# Nanobody substitutions against a Demequina DUF4440 protein

The target is a DUF4440 domain-containing protein from Demequina.

Target sequence: MDELTLQALEESMWRPETRFDRAYMEAILAPGFLEIGQSGRVWSREDSVGLAPVAIDVHLPLGRLEVVELAPDVAQVRYTSTPEHGSRGAALRSSIWVRTDRWRLQFHQATPTAT

Starting nanobody (both chains numbered sequentially): QVQLVESGGRLVQTGGSLRLSCAASGDTFSIYNIGWFRQAPGKEREFVAAIRWSGGSTYYADSVAGRFTISRDNAKNTVALQMNSLKPEDTAIYYCAAGLENGPSARFDYWGQGTQVTVSS

The predicted pose of the binder on its target:
Amino acid sequence: MDELTLQALEESMWRPETRFDRAYMEAILAPGFLEIGQSGRVWSREDSVGLAPVAIDVHLPLGRLEVVELAPDVAQVRYTSTPEHGSRGAALRSSIWVRTDRWRLQFHQATPTAT
Amino acid sequence: QVQLVESGGRLVQTGGSLRLSCAASGDTFSIYNIGWFRQAPGKEREFVAAIRWSGGSTYYADSVAGRFTISRDNAKNTVALQMNSLKPEDTAIYYCAAGLENGPSARFDYWGQGTQVTVSS
Repeated sequence: MDELTLQALEESMWRPETRFDRAYMEAILAPGFLEIGQSGRVWSREDSVGLAPVAIDVHLPLGRLEVVELAPDVAQVRYTSTPEHGSRGAALRSSIWVRTDRWRLQFHQATPTAT
Repeated sequence: QVQLVESGGRLVQTGGSLRLSCAASGDTFSIYNIGWFRQAPGKEREFVAAIRWSGGSTYYADSVAGRFTISRDNAKNTVALQMNSLKPEDTAIYYCAAGLENGPSARFDYWGQGTQVTVSS
């Protein structure tokens, strides 16, 4: 199980230099990628690969990640994201990574925490 | 659900200064990031600056860093862009934009109608 690799890959989704690099995102997102934001909205791969840069507010490295092998070449990464400034925007997060020739992000979901 | 109204665009001379304002209304508690984009004639819309709605972290495009300052008035739901040392290349329609997401889903979803800035030589 590639815990250090998966943690680095998950963290790359929080770093502006990789998250807003179209070539990087085209390589790392699985063909069927889908994400659910903390607002409850859902975005497809096409919606997600070409975004303009925005502020991403988090303490990096991400604290303790739970990495769970669901099957050969399928891993779930679970963690809480905490904004660097203020308490608003903390969320429980789950990602599904699938490995073919490399690990690719299949799914990401944020669930906002109460208050 | 979020409405954004820009103001302050006008004609200014090279080397001059200009302050743009953006008033946010509606579901403003849901805003996570707010910022400014611009679009010059014949070019794609480009990022200028953004500020986190709560807490005040700021981000700038390289082309404006050191010349432009984004700020938020906490007593009002407004965001300002102070533009100094203006150049003809800064001529564009400036758009206020807001997003409700942090993290991998972060993006700008709500847009104002724009305000014209023209910098003459």

All structures and binding changes here are computed predictions, not measurements.

1. We begin with G103Y+P104I in the binder's CDR3. G103 grazes target M13, W14 and I56, while P104 rests against target M13, W14 and H108. The prediction is strongly affinity-reducing. No reliable pose emerges, so contacts cannot explain the loss. The starting design remains the baseline.

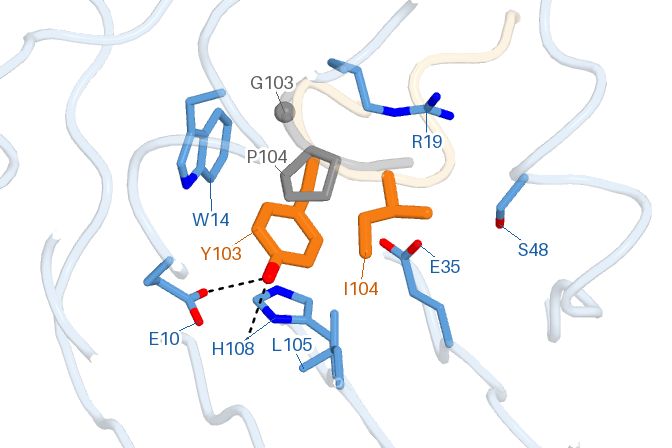
G103Y+P104I, with old side chains gray, new ones orange and target residues, including W14, R19 and H108, blue. Each close-up shows one of several predicted models, with close polar atoms joined by dashes; the text goes by what most predictions agree on, which may be fewer bonds.

2. Next comes G99T+E101D+P104I+R107K, all in CDR3. G99 has no steady partner, E101 hydrogen-bonds to target Q38 and S39, P104 sits against target W14, and R107 forms a salt bridge with target E35. Afterward, predicted affinity is much lower. Without a dependable pose, no single substitution can be blamed, and the baseline stands.

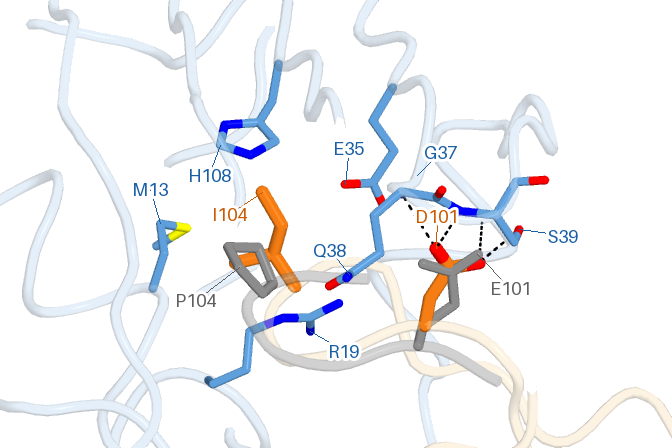
P104I and E101D beside target M13, Q38, S39 and H108.

3. Y32D+P104I pairs the CDR3 proline substitution with one in CDR1, where Y32 only brushes target D57, P83, R88 and G89. The modelled complex is far tighter and becomes the baseline. D32 has no steady contact, I104 keeps proline's partners, and binder F47 and A50 gain packing along target P53–A55. The binder may seat better overall, but neither substitution can claim the credit alone.

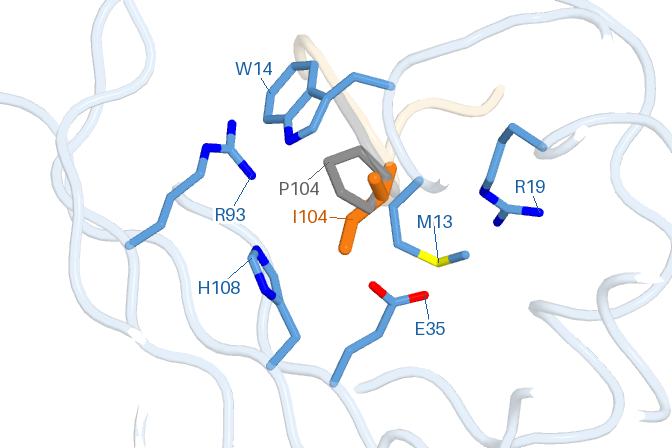
P104I beside target M13, W14, R19 and H108.

4. R52L alters a CDR2 arginine that forms a salt bridge with target D57 and hydrogen-bonds to the backbone of target R88. Predicted affinity goes down sharply, and the baseline stays. Leucine still lies against target A55 and D57 but makes neither polar bond, suggesting that hydrophobic contact is a poor replacement for a polar partner to D57.

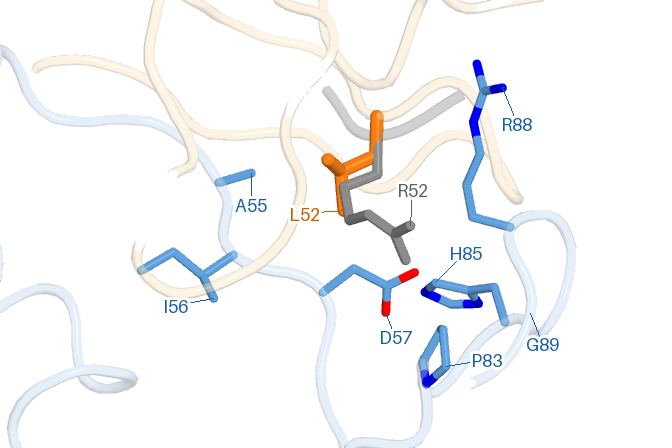
R52L near target A55, D57 and R88.

5. F29L+A50V+R107M+D109I spans all three CDRs. The backbone of F29 bonds to target R88, A50 touches target V54 and A55, and R107 and D109 form salt bridges with target E35 and R41, respectively. The model expects binding to fall steeply, so we keep the baseline. The pose is uncertain, though removing both charged partners is a plausible cause.

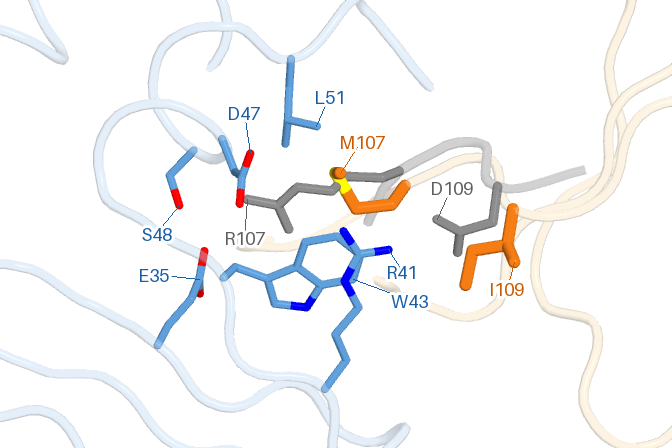
R107M and D109I near target E35, R41 and W43.

6. I104L+A106V changes two hydrophobic CDR3 residues: I104 lies against target M13, W14 and H108, and A106 against target V54. The pair is predicted to be strongly affinity-reducing and is dropped. No trustworthy pose shows why, but even conservative substitutions alter branching and bulk, which a snug site may not tolerate.

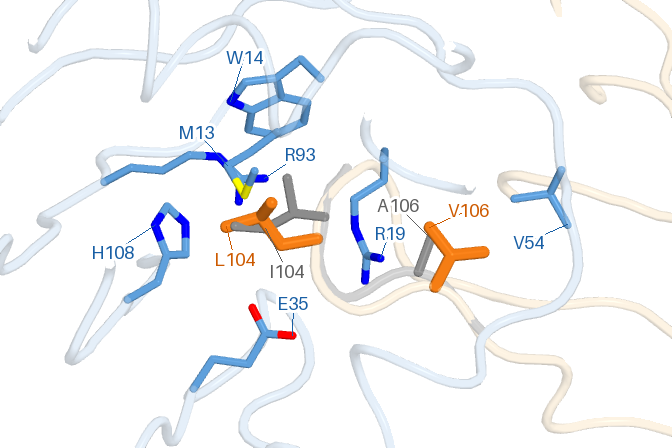
I104L+A106V near target M13, W14, V54 and H108.

7. T58S+Y59W+S105R+D109T involves CDR2 and CDR3. T58 skims target A55, Y59 packs against target P16, F20, P53 and A55, S105 hydrogen-bonds to target E35, and D109 pairs with target R41. Expected affinity is much lower, leaving the baseline unchanged. The variant has no convincing pose; crowding by tryptophan or arginine and the lost salt bridge are all possible causes.

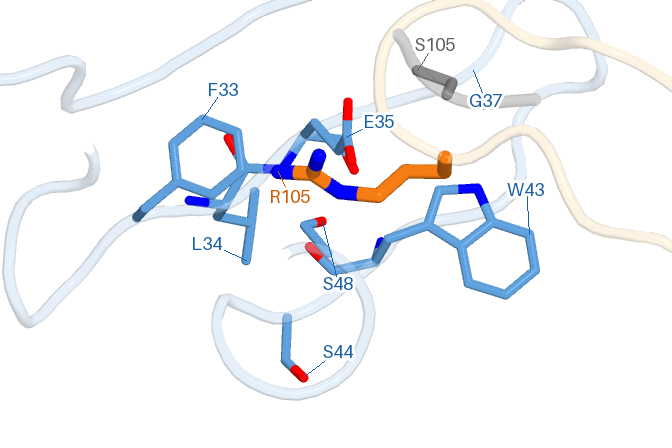
S105R, with the variant laid onto the earlier pose, near target F33, E35 and W43.

8. R52Q+L100P+I104Y+S105T alters the binder's partners for target D57 (R52), W14 (I104) and E35 (S105), plus L100, which grazes target Q38. The predicted complex is far weaker and is set aside. In a different pose, Y104 hydrogen-bonds to target E10, S95 and H108, and P100 meets target R41 and W43. These gains apparently cannot offset Q52 leaving target D57 and T105 leaving target E35.

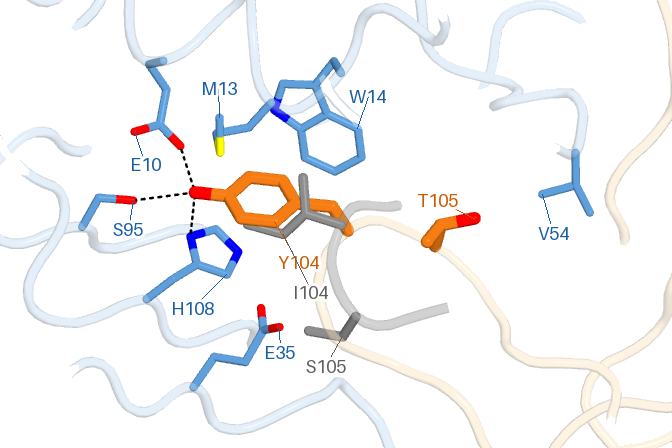
I104Y and S105T near target E10, W14, E35 and H108.

9. In F29W+S57N, the CDR1 phenylalanine contacts target R88 through its backbone, and the CDR2 serine hydrogen-bonds to target D57. Predicted affinity goes down, and the baseline holds. W29 keeps the backbone bond without adding contacts, while N57 bonds to the backbone of target I56 instead. These small shifts do not clearly explain the loss.

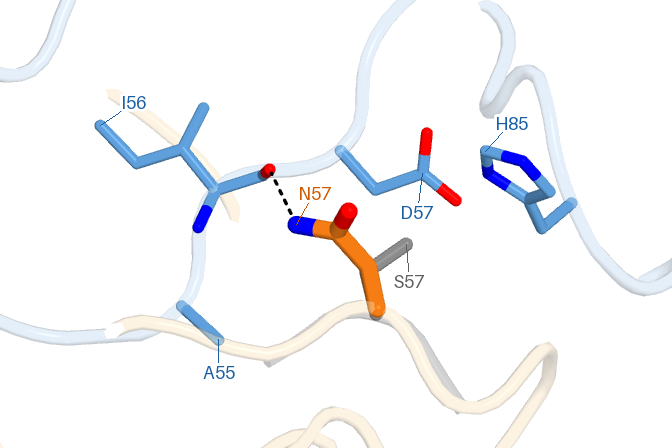
S57N beside target I56, D57 and H85.

10. R52N+S57T+F108R+D109V replaces R52 and S57, both bonded to target D57, along with F108, which rests on target V54, and D109, which pairs with target R41. The model expects binding to fall a long way, so the baseline stays. The pose changes: R108 still meets target V54, but N52 merely brushes target P112, and T57 and V109 have no steady partners. Losing the polar anchors probably contributes.

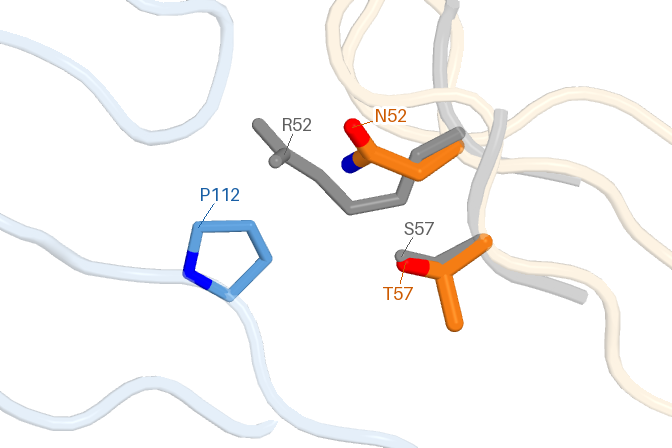
R52N and S57T, with the old binder laid onto the new pose, near target P112.

11. A50S+Y59N+I104L+A106V adds two CDR2 substitutions to the pair from round 6. A50 and A106 touch target V54, Y59 covers target P16, F20, P53 and A55, and I104 meets target M13 and W14. The set is predicted to be strongly affinity-reducing and is discarded. No reliable pose results, and the CDR3 pair alone could account for that.

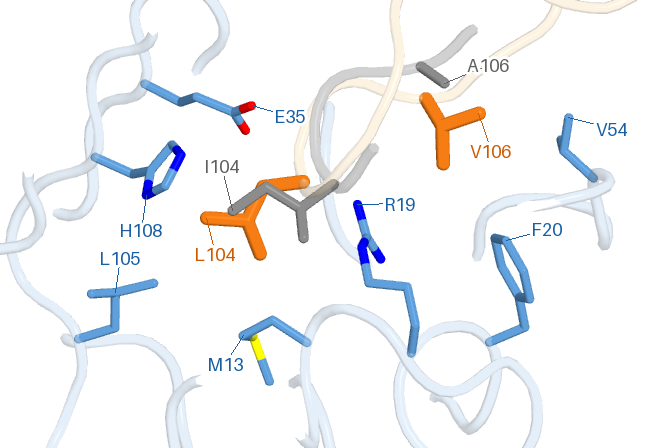
I104L and A106V near target M13, F20, V54 and H108.

12. R52D+S54G reverses the CDR2 charge facing target D57 and removes a serine bonded to the backbone of target S87 and R88. Modelled affinity is much lower, and we retain the baseline. D52 puts a negative charge beside target D57, and G54 only grazes target S87. Repulsion and lost hydrogen bonds likely both matter.

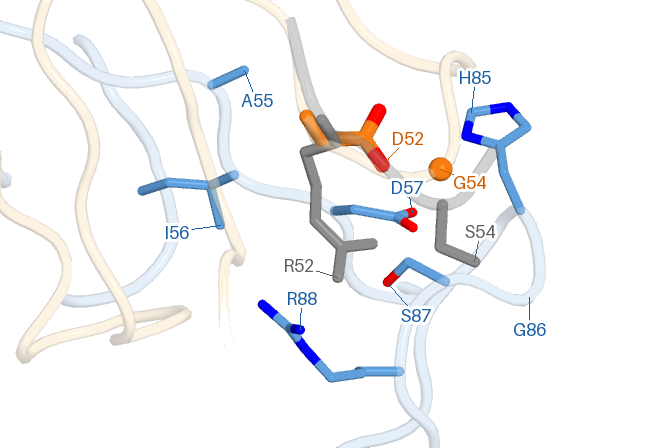
R52D+S54G near target D57, S87 and R88.

13. R107K alters the CDR3 arginine that pairs with target E35, hydrogen-bonds to target S48 and lies along target W43 and L51. The predicted complex is about as tight as before, so the baseline keeps arginine. Lysine loses the S48 bond but preserves the salt bridge and packing, suggesting that a positive charge on a long side chain suffices.

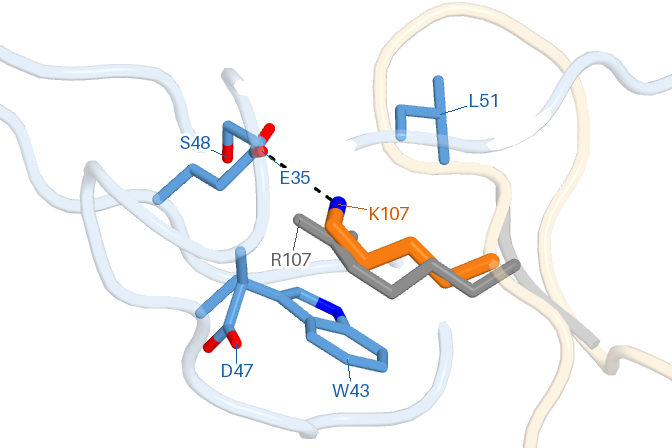
R107K beside target E35, W43, S48 and L51.

14. N33F replaces a CDR1 asparagine that rests on target A55 and hydrogen-bonds to its backbone. Predicted affinity goes down steeply, and the baseline is unchanged. No credible pose is found, but a phenyl ring cannot make that bond and may be too bulky here.

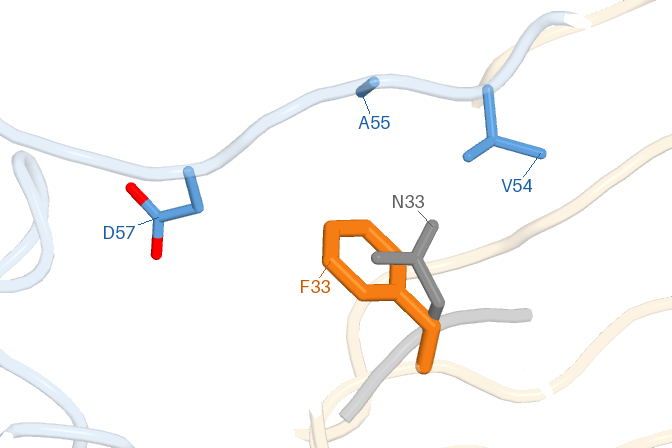
N33F near target V54, A55 and D57.

15. I34V shortens a CDR1 residue with no steady target contact. The model expects binding to rise, and this becomes the baseline. V34 makes no steady contact either, but binder E101 and S105 gain packing with target W43, and binder N102 with target Q38. The effect is presumably indirect, perhaps through how the loops settle.

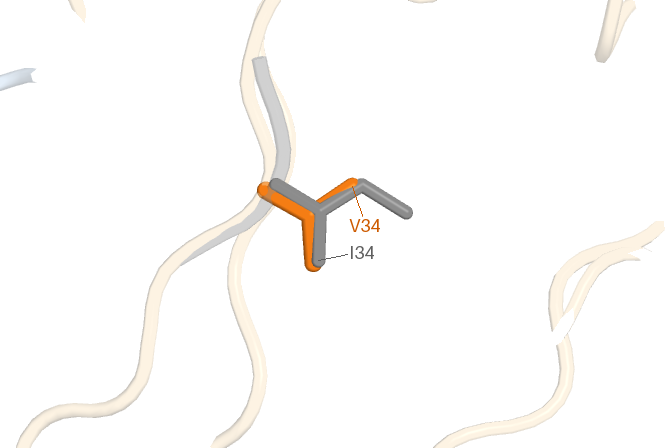
I34V, with no target residue close enough to draw.

16. F29D+S30R+R52S+G103Y reaches across all three CDRs. The backbone of F29 bonds to target R88, S30 grazes that residue, R52 pairs with target D57, and G103 brushes target W14 and R93. The set is predicted to be affinity-enhancing and is carried forward. D29 forms a salt bridge with target R88, R30 bonds to the backbone of target S39, and S52 keeps a polar link to target D57. Y103 hydrogen-bonds to target E10 and fills the space by target M13, W14, L105 and H108, while binder I104 now lies toward target M25, L29 and F33. Any of these could help, and the contrast with round 1 suggests that the Y103/I104 pair depends on its background.

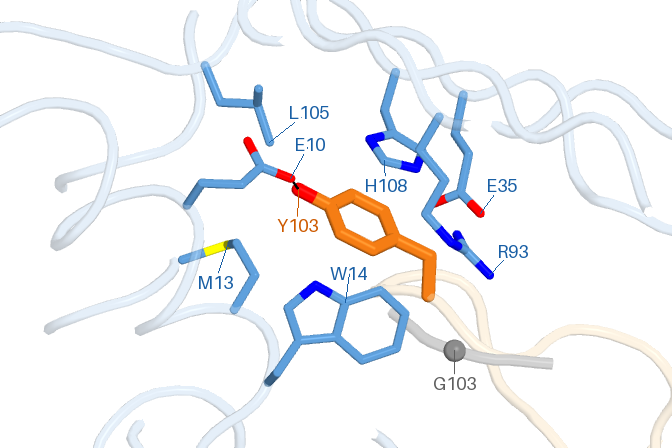
G103Y among target E10, M13, W14, L105 and H108.

The best design carries F29D+S30R+Y32D+I34V+R52S+G103Y+P104I. It has a confidently modelled interface and is predicted to bind far better than the start.

Final nanobody: QVQLVESGGRLVQTGGSLRLSCAASGDTDRIDNVGWFRQAPGKEREFVAAISWSGGSTYYADSVAGRFTISRDNAKNTVALQMNSLKPEDTAIYYCAAGLENYISARFDYWGQGTQVTVSS

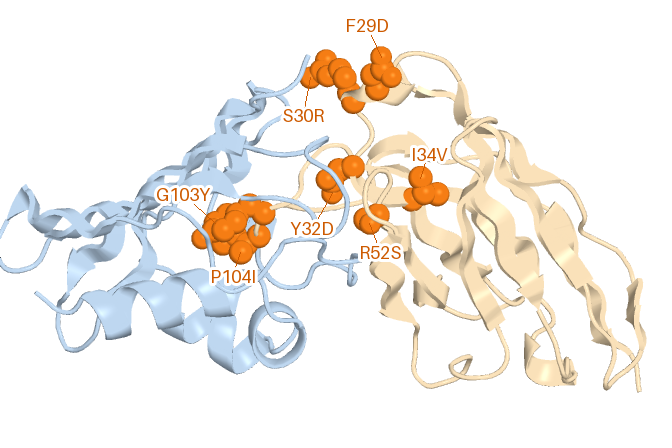
The final complex, with the target pale blue, the binder pale orange and side chains that differ from the start as orange spheres.

The predictions favor a CDR3 that covers the target's hydrophobic patch around M13 and W14, here with tyrosine at binder position 103 and isoleucine at 104. Around it, they favor polar partners: binder E101 for target Q38 and S39, binder S105 for target E35, and arginine or lysine at binder 107 alongside target W43 and D47. Acidic binder residues at 29 and 109 complement target R88 and R41. Along target P53–D57, the preferred binder keeps asparagine at 33, small alanines at 50 and 106, aromatics at 59 and 108, and a hydrogen-bond donor at 52. Valine is favored at binder 34 despite making no steady contact.

The predictions argue against phenylalanine at binder 33, leucine or a negative charge at 52, the I104L+A106V pair, and combinations that remove the acid at 109. Many of these preferences come from grouped substitutions, so treat individual assignments as provisional.